# A minibinder against a RelE/ParE family toxin

The starting design is a 65-residue helical minibinder that lays its third helix across a bacterial RelE/ParE family toxin from a type II toxin-antitoxin system, with its second helix alongside.

Target: MNLRILVSAIEDLDLGRLFYERQGEGLGAYFLNSLFSEIDSLILYAGIHRKVFGYHRLIARRFPYGVYYRVEDDEVVVVWRVLDLRRSPARIRREVEG

Starting design: MEIKEVVKILFKLVKEVMKTASRKERRKKVLEAADEYLSQFPFISGRQKAKIMLQVLPFLAKASR

Backbone model:
């Protein structure tokens, strides 16, 4: 199983990094390491997470973030968005559905 | 070719795109060019590519003002 992270998800991750780094030195790096660990787990667990808005959603364990992904051709995990779950469901739906 | 060399060439590419792109489109064009460039190297994992792309974003923010 191969992993592809879309530019949109990279931008989402950078926004999260910046948000947490402003709260404390090094928290941005901790956020990224935690989120990448969750994303890496998709190499093994892709497809088991519930779908919302047409995407599988992995709920991160240490940060209130959702990783929205699809499995393409049963071979590639494509991460579309990485969004703060504290946002309203309507806002999240708009951002995921684009 | 090694990841070190790939990253070196990437930042040269980023600088060139920044010269030719309008301020309004610069960020988008750089990210698209970087994504396309890195995708041609199968030895670079999706995780490594994402990490490299995350290094480009602070550079763009600083240079795009």
């Amino acid at each position: 199983m191969n992993l592809r992270i879309l530019v949109s998800a990279i931008e989402d991750l950078d926004l999260g990094r910046l948000f947490y780094e402003r709260q404390g030195e090094g928290l941005g790096a901790y956020f990224l390491n935690s989120l990448f660990s969750e994303i890496d787990s998709l190499i093994l667990y892709a497809g088991i997470h519930r779908k919302v808005f047409g995407y599988h959603r992995l709920i991160a364990r240490r940060f209130p973030y959702g990783v929205y992904y699809r499995v393409e051709d049963d071979e590639v995990v494509v991460v579309w968005r990485v969004l703060d779950l504290r946002r309203s469901p309507a806002r999240i739906r708009r951002e995921v559905e684009g | 070719m090694e990841i070190k060399e790939v990253v070196k060439i990437l930042f040269k590419l980023v600088k060139e795109v920044m010269k030719t792109a309008s301020r309004k489109e610069r960020r988008k064009k750089v990210l698209e060019a970087a994504d396309e460039y890195l995708s041609q190297f199968p030895f670079i994992s999706g995780r490594q590519k994402a990490k490299i792309m995350l290094q480009v974003l602070p550079f763009l923010a600083k240079a795009s003002r």

On the binder's helix 3, Arg47 forms a salt bridge with target Asp40, and Ala50, Lys51, Met53 and Leu54 cover a largely hydrophobic surface around target Ile10 and Phe36. Binder Leu57 lies against target Asp14. On helix 2, Leu31 and Asp35 meet target Val7, while Arg27 pairs with target Glu11.

All structures and effects here come from computed models of the complex, and none has been measured. Each candidate is compared with the parent sequence, meaning the best design up to that point. Mutations are always in the binder.

## Helix 3 and its flanking contacts

Can the Gly46 to Ala candidate, altered in helix 3, out-bind the parent sequence?

Yes, it is predicted to. Glycine only grazes Leu3 and Ile5 on the target's strand, whereas alanine rests against both, although binder Ala50 loses touch with Ile5. The added methyl group probably fills a small gap, and alanine also favors a helix. Ala46 joins the parent sequence.

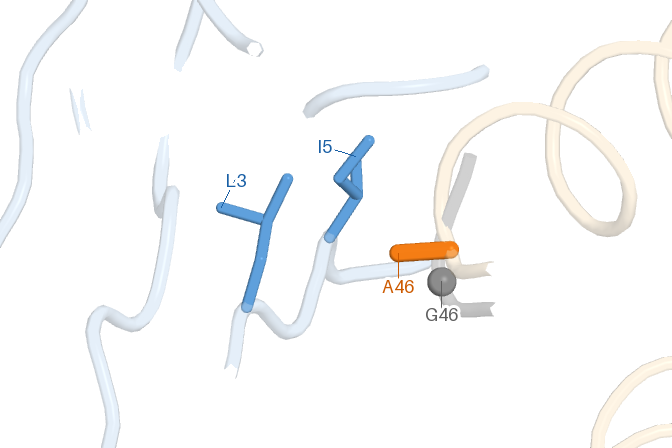
Gly46 to Ala beside target Leu3 and Ile5, with the old side chain gray, the new one orange and target residues blue. In every panel, a dashed line is a polar contact in that particular model; some don't hold up in repeat predictions, and the text doesn't count them.

Does Leu57 to Arg, further along helix 3, push predicted affinity up or down?

Down, sharply. Leucine lies against target Asp14, which might seem a natural partner for arginine, but the candidate cannot be placed on the target with confidence. A long, charged side chain may suit this spot poorly. Leu57 stays.

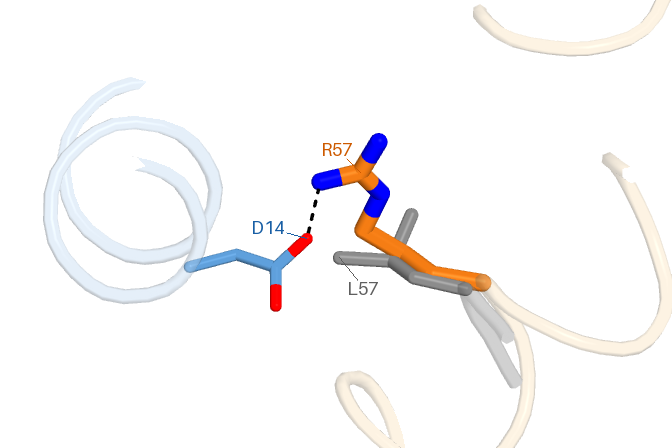
Leu57 to Arg near target Asp14.

Is the binder improved by Arg27 to Ser in helix 2 together with Arg47 to Lys in helix 3?

It appears not; modelled binding worsens. Ser27 gives up the salt bridge to target Glu11. Lys47 still touches target Phe36 but, despite its positive charge, no longer pairs with Asp40. Either loss could be responsible, and the parent sequence keeps both arginines.

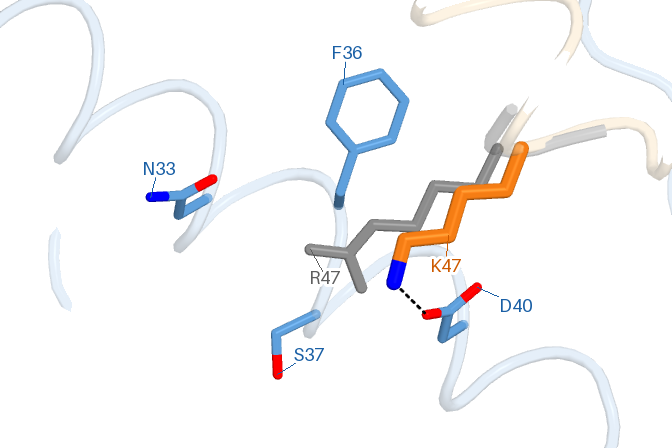
Arg47 to Lys among target Asn33, Phe36, Ser37 and Asp40.

How would you characterise the effect of Thr20 to Lys in helix 1 combined with Leu57 to Arg?

Strongly unfavorable: predicted binding suffers badly. Neither residue at position 20 engages the target. This time Arg57 does form a salt bridge with target Asp14, but it also comes close to target Arg17, where repulsion may offset the attraction. Since Arg57 alone is also very damaging, it is the likelier cause. Neither mutation is kept.

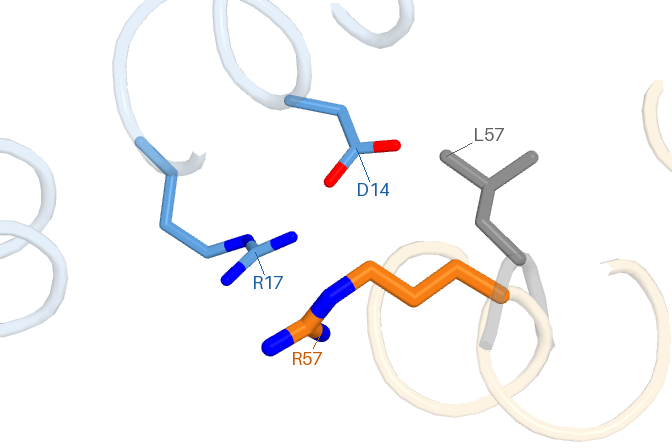
Leu57 to Arg with target Asp14 and Arg17.

## The middle of helix 3 and the outlying positions

With Lys51 to Gln in helix 3, would you expect a stronger or weaker binder?

Stronger, by prediction. Both side chains lie against target Phe36, so the contacts do not explain the gain. One possibility is that this position is better off without a positive charge, so near binder Arg47. Gln51 is carried forward.

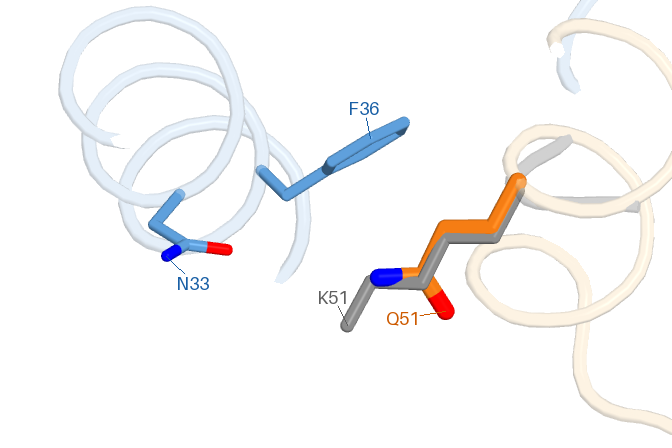
Lys51 to Gln near target Asn33 and Phe36.

Which label fits Leu54 to Glu with Leu57 to Thr, both in helix 3: beneficial, detrimental or neutral?

Detrimental, with a large predicted loss. In the parent sequence, Leu54 reaches target Ile10, Asp14, Leu32 and Phe36, and Leu57 adjoins Asp14. The candidate has no reliable binding arrangement. Burying a carboxylate among hydrophobic groups and beside an aspartate would plausibly be costly, but the threonine may also contribute. Both leucines remain.

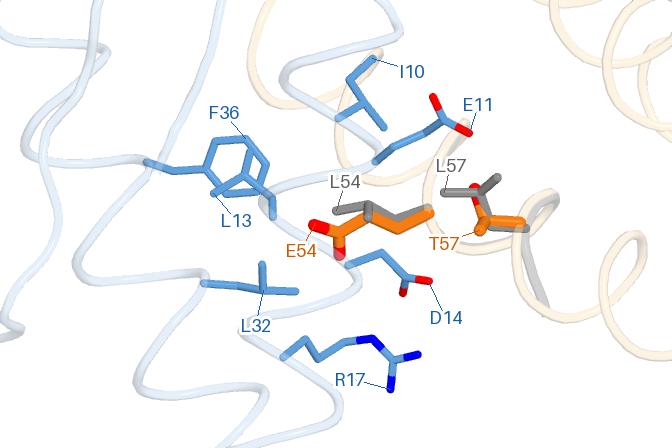
Leu54 to Glu and Leu57 to Thr, laid onto the parent sequence's pose, near target Ile10, Asp14, Leu32 and Phe36.

Can a candidate with Pro42 to Ser in a loop and Met53 to Ile in helix 3 out-bind the parent sequence?

Yes, in the models it can. Position 42 has no lasting contact with the target before or after, and Ile53 takes over methionine's contact with target Ile10. A less flexible hydrophobic side chain may sit better there, or serine may ease the loop ahead of helix 3. The two effects cannot be separated, and both mutations are adopted.

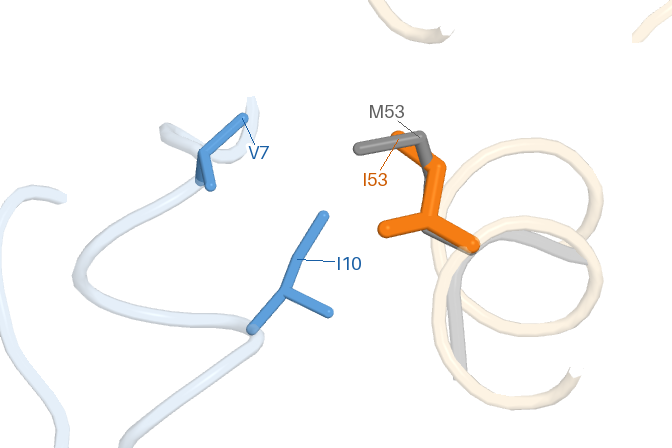
Met53 to Ile near target Val7 and Ile10.

In your view, does Thr20 to Lys on its own move predicted affinity up or down?

Neither direction, it seems. This helix 1 position stays clear of the target with either side chain. The result supports blaming Arg57 for the loss when the two were combined. The parent sequence retains Thr20.

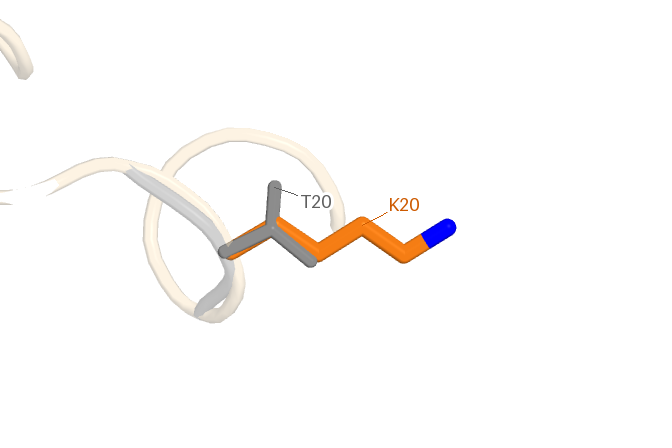
Thr20 to Lys, with no target residue close enough to be drawn.

Is the binder improved by Ile3 to Lys, near the start of helix 1?

It appears not; predicted binding is about the same. Neither side chain holds a contact with the target, which probably explains why trading a hydrophobic group for a charge matters so little. Binder Ile3 stays.

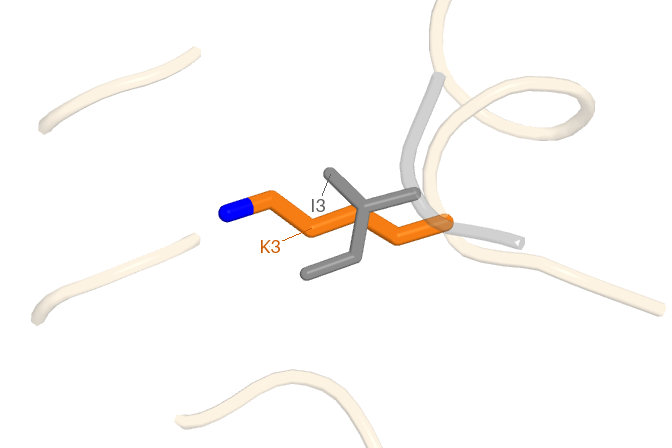
Ile3 to Lys, with no target residue within drawing range.

## The patch around the target's Ile5 and Phe36

What effect on binding do you expect from Ala46 to Leu together with Arg47 to Leu?

A very unfavorable one is predicted. In the parent sequence these helix 3 neighbors meet target Leu3 and Ile5, and target Phe36 and Asp40, respectively. The candidate yields no trustworthy placement. Leucine may crowd the strand at position 46 and cannot form a salt bridge at 47, but their shares are unknown. Both are discarded.

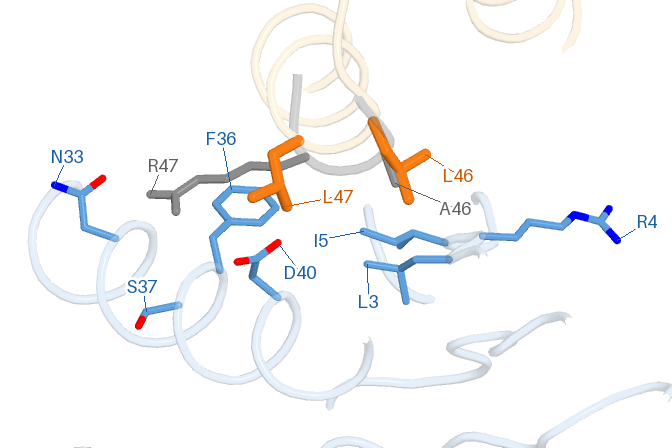
Ala46 to Leu and Arg47 to Leu facing target Leu3, Ile5, Phe36 and Asp40.

Would Ala46 to Ile alone give a stronger or weaker binder?

Much weaker, the models suggest. Isoleucine touches the same target residues as alanine, Leu3 and Ile5, so no contact is visibly lost. Given the earlier gain over glycine, the likely reading is that the space suits a methyl group but not a bulky, branched side chain. Ala46 is retained.

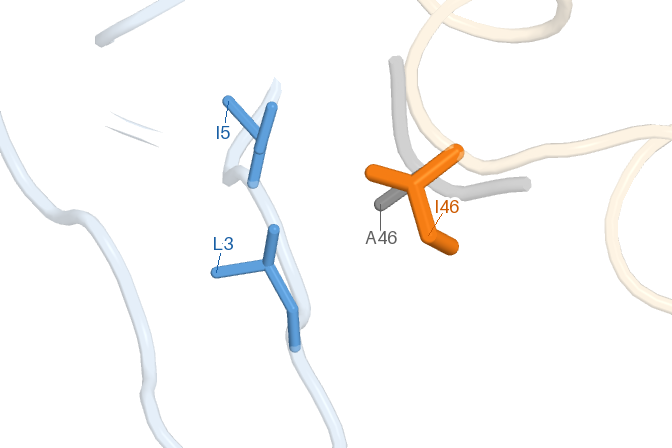
Ala46 to Ile against target Leu3 and Ile5.

Is Ala50 to Val, in the middle of helix 3, beneficial, detrimental or neutral?

Detrimental, and by a wide predicted margin. Valine keeps alanine's contacts with target Ile10 and Phe36 and adds Ile5, while binder Arg27 gains a salt bridge to target Asp14. However, binder Leu54 loses both Ile10 and Phe36. The extra bulk seems to prop the helix away from the hydrophobic surface. Ala50 stays.

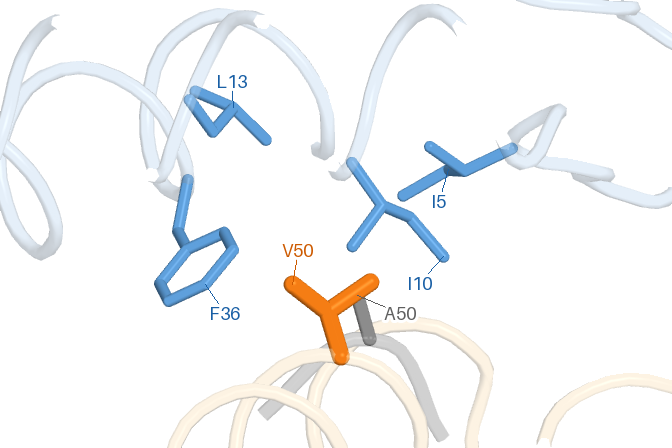
Ala50 to Val among target Ile5, Ile10, Leu13 and Phe36.

Can the Gln51 to Glu candidate out-bind the parent sequence?

No, the prediction is roughly a tie. Glutamate rests against target Phe36 just as the similarly shaped glutamine does. Neutral and negative side chains both seem acceptable, consistent with the idea that lysine's positive charge was a drawback. Gln51 remains.

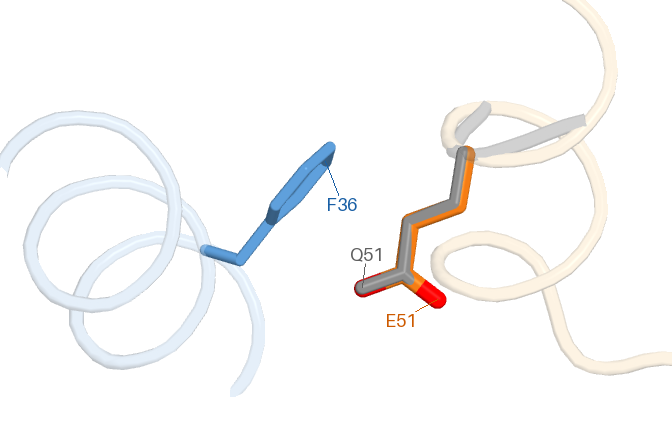
Gln51 to Glu beside target Phe36.

Which way does Arg47 to Tyr push predicted affinity, up or down?

Far down. Tyrosine keeps the contact with target Phe36 but forfeits the salt bridge to Asp40, and binder Gln51 slips off Phe36. An aromatic ring apparently cannot replace arginine, which offers both a hydrocarbon stem for packing and a charged tip for the aspartate. Arg47 is kept.

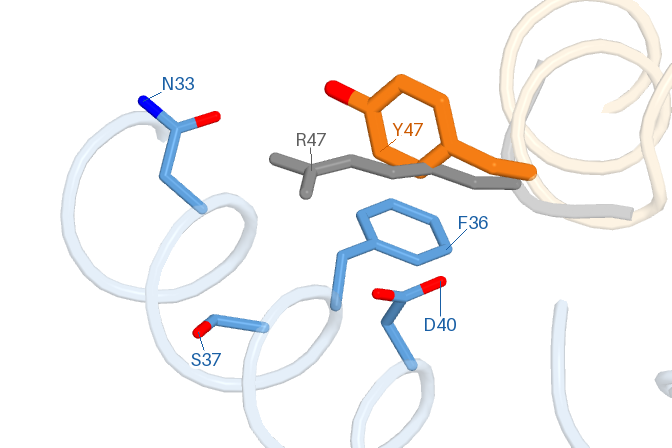
Arg47 to Tyr near target Phe36, Ser37 and Asp40.

Does Ala50 to Tyr improve the binder?

It appears not; computed binding worsens greatly. Beyond alanine's partners, Ile10 and Phe36, tyrosine reaches target Leu13, Asp14 and Leu32, and hydrogen-bonds to Asp14 and Arg17. But the whole binder shifts. Its Ala46 trades target Leu3 for Phe36, and its Lys49 meets target Ile10 and hydrogen-bonds to the backbone of Ile5. Meanwhile, binder Arg47 loses its salt bridge to Asp40 and Gln51 leaves Phe36. The new contacts seem unable to repay the disruption, so Ala50 remains.

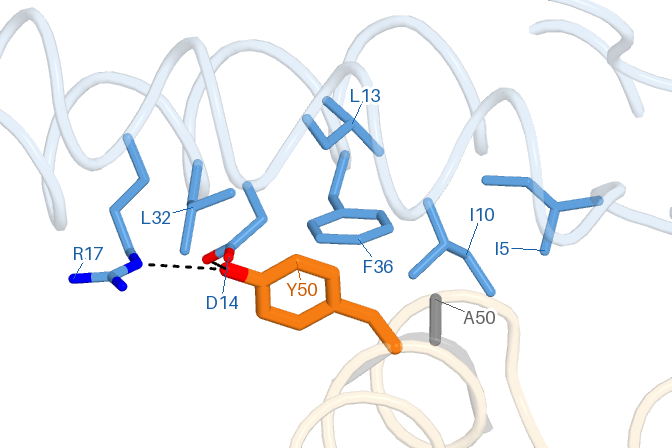
Ala50 to Tyr among target Ile10, Leu13, Asp14, Arg17, Leu32 and Phe36.

## Helix 3 against the target's helices

How would you describe the effect of Ile53 to Glu paired with Leu54 to Phe?

Highly unfavorable for predicted binding. In the parent sequence both residues touch target Ile10, and Leu54 also meets Asp14, Leu32 and Phe36. With the mutations, the binder's position becomes uncertain. Glutamate puts a charge by a hydrophobic residue and phenylalanine may be too large, so either could be at fault. Neither is adopted.

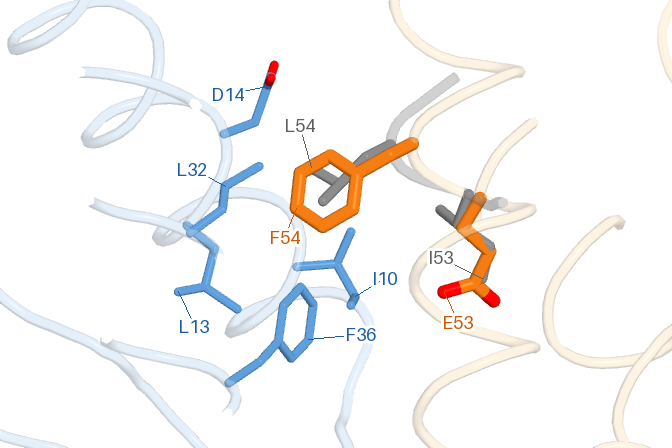
Ile53 to Glu and Leu54 to Phe near target Ile10, Asp14, Leu32 and Phe36.

If Arg47 to Ile and Ala50 to Trp are made together, is the result a stronger or weaker binder?

Far weaker, as modelled, and no dependable arrangement emerges. Isoleucine cannot reproduce arginine's salt bridge to target Asp40, and tryptophan brings a large ring system to where alanine nestles against target Ile10 and Phe36. Both concerns echo the single mutations at these positions, though this pair cannot apportion the loss. The parent sequence is unchanged.

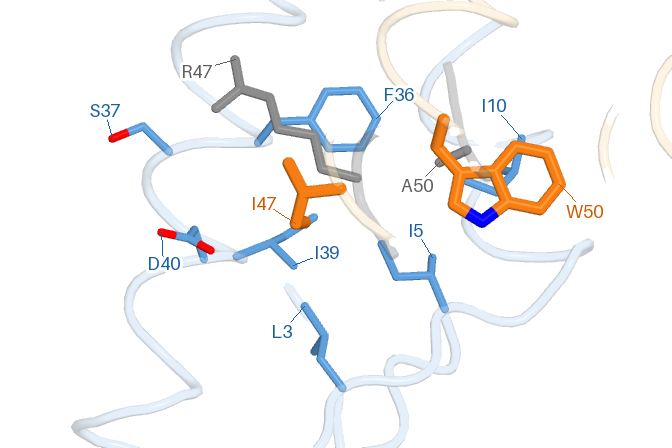
Arg47 to Ile and Ala50 to Trp near target Ile5, Ile10, Phe36 and Asp40.

Would you label Leu57 to Ile with Pro58 to Ala, both in helix 3, beneficial, detrimental or neutral?

Beneficial, according to the prediction. Ile57 lies against target Glu11, where leucine lay against Asp14. Position 58 has no persistent target contact either way, but alanine restores a backbone hydrogen-bond donor that proline lacks and may steady the helix. Neither mutation can be credited separately, and both are carried forward.

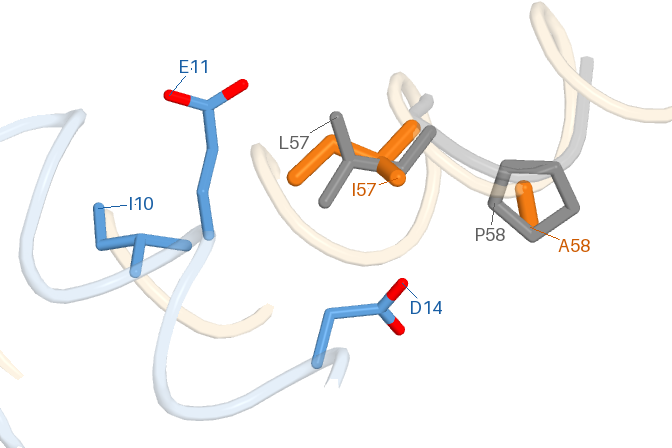
Leu57 to Ile and Pro58 to Ala near target Ile10, Glu11 and Asp14.

## What the target wants from a binder

The best design overall combines Pro42 to Ser, Gly46 to Ala, Lys51 to Gln, Met53 to Ile, Leu57 to Ile and Pro58 to Ala. It is predicted to bind far better than the starting design, with a confidently modelled interface.

Final design: MEIKEVVKILFKLVKEVMKTASRKERRKKVLEAADEYLSQFSFISARQKAQIILQVIAFLAKASR

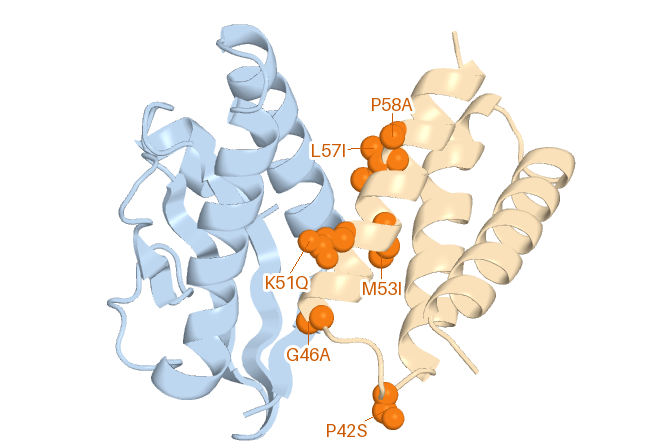
The whole final complex, with the target pale blue, the binder pale orange and side chains that differ from the start as orange spheres.

The predictions favor a helix that lies close against the target's Leu3, Ile5, Ile10 and Phe36. They favor alanine at binder positions 46 and 50: it beats glycine at 46, and every larger residue tried at either site comes with a large loss. Beside them, Arg47 is preferred, covering target Phe36 while pairing with Asp40, and glutamine or glutamate suits position 51.

Further along, the favored designs carry medium-sized hydrophobic side chains: Ile53 on target Ile10, Leu54 among Ile10, Asp14, Leu32 and Phe36, and Ile57 by Glu11, followed by Ala58. The evidence for these comes mostly from paired mutations. Helix 2 completes the interface, with Arg27 bridging to target Glu11, and Leu31 and Asp35, which were never varied, against Val7. Binder positions 3 and 20 accept lysine with little predicted effect.

The predictions argue against bulk at 46 or 50, replacing Arg47, lysine at 51 and arginine at 57. Less certainly, they disfavor acidic residues at 53 or 54 and a large ring at 54. On this surface, a close fit appears to count for more than added contacts.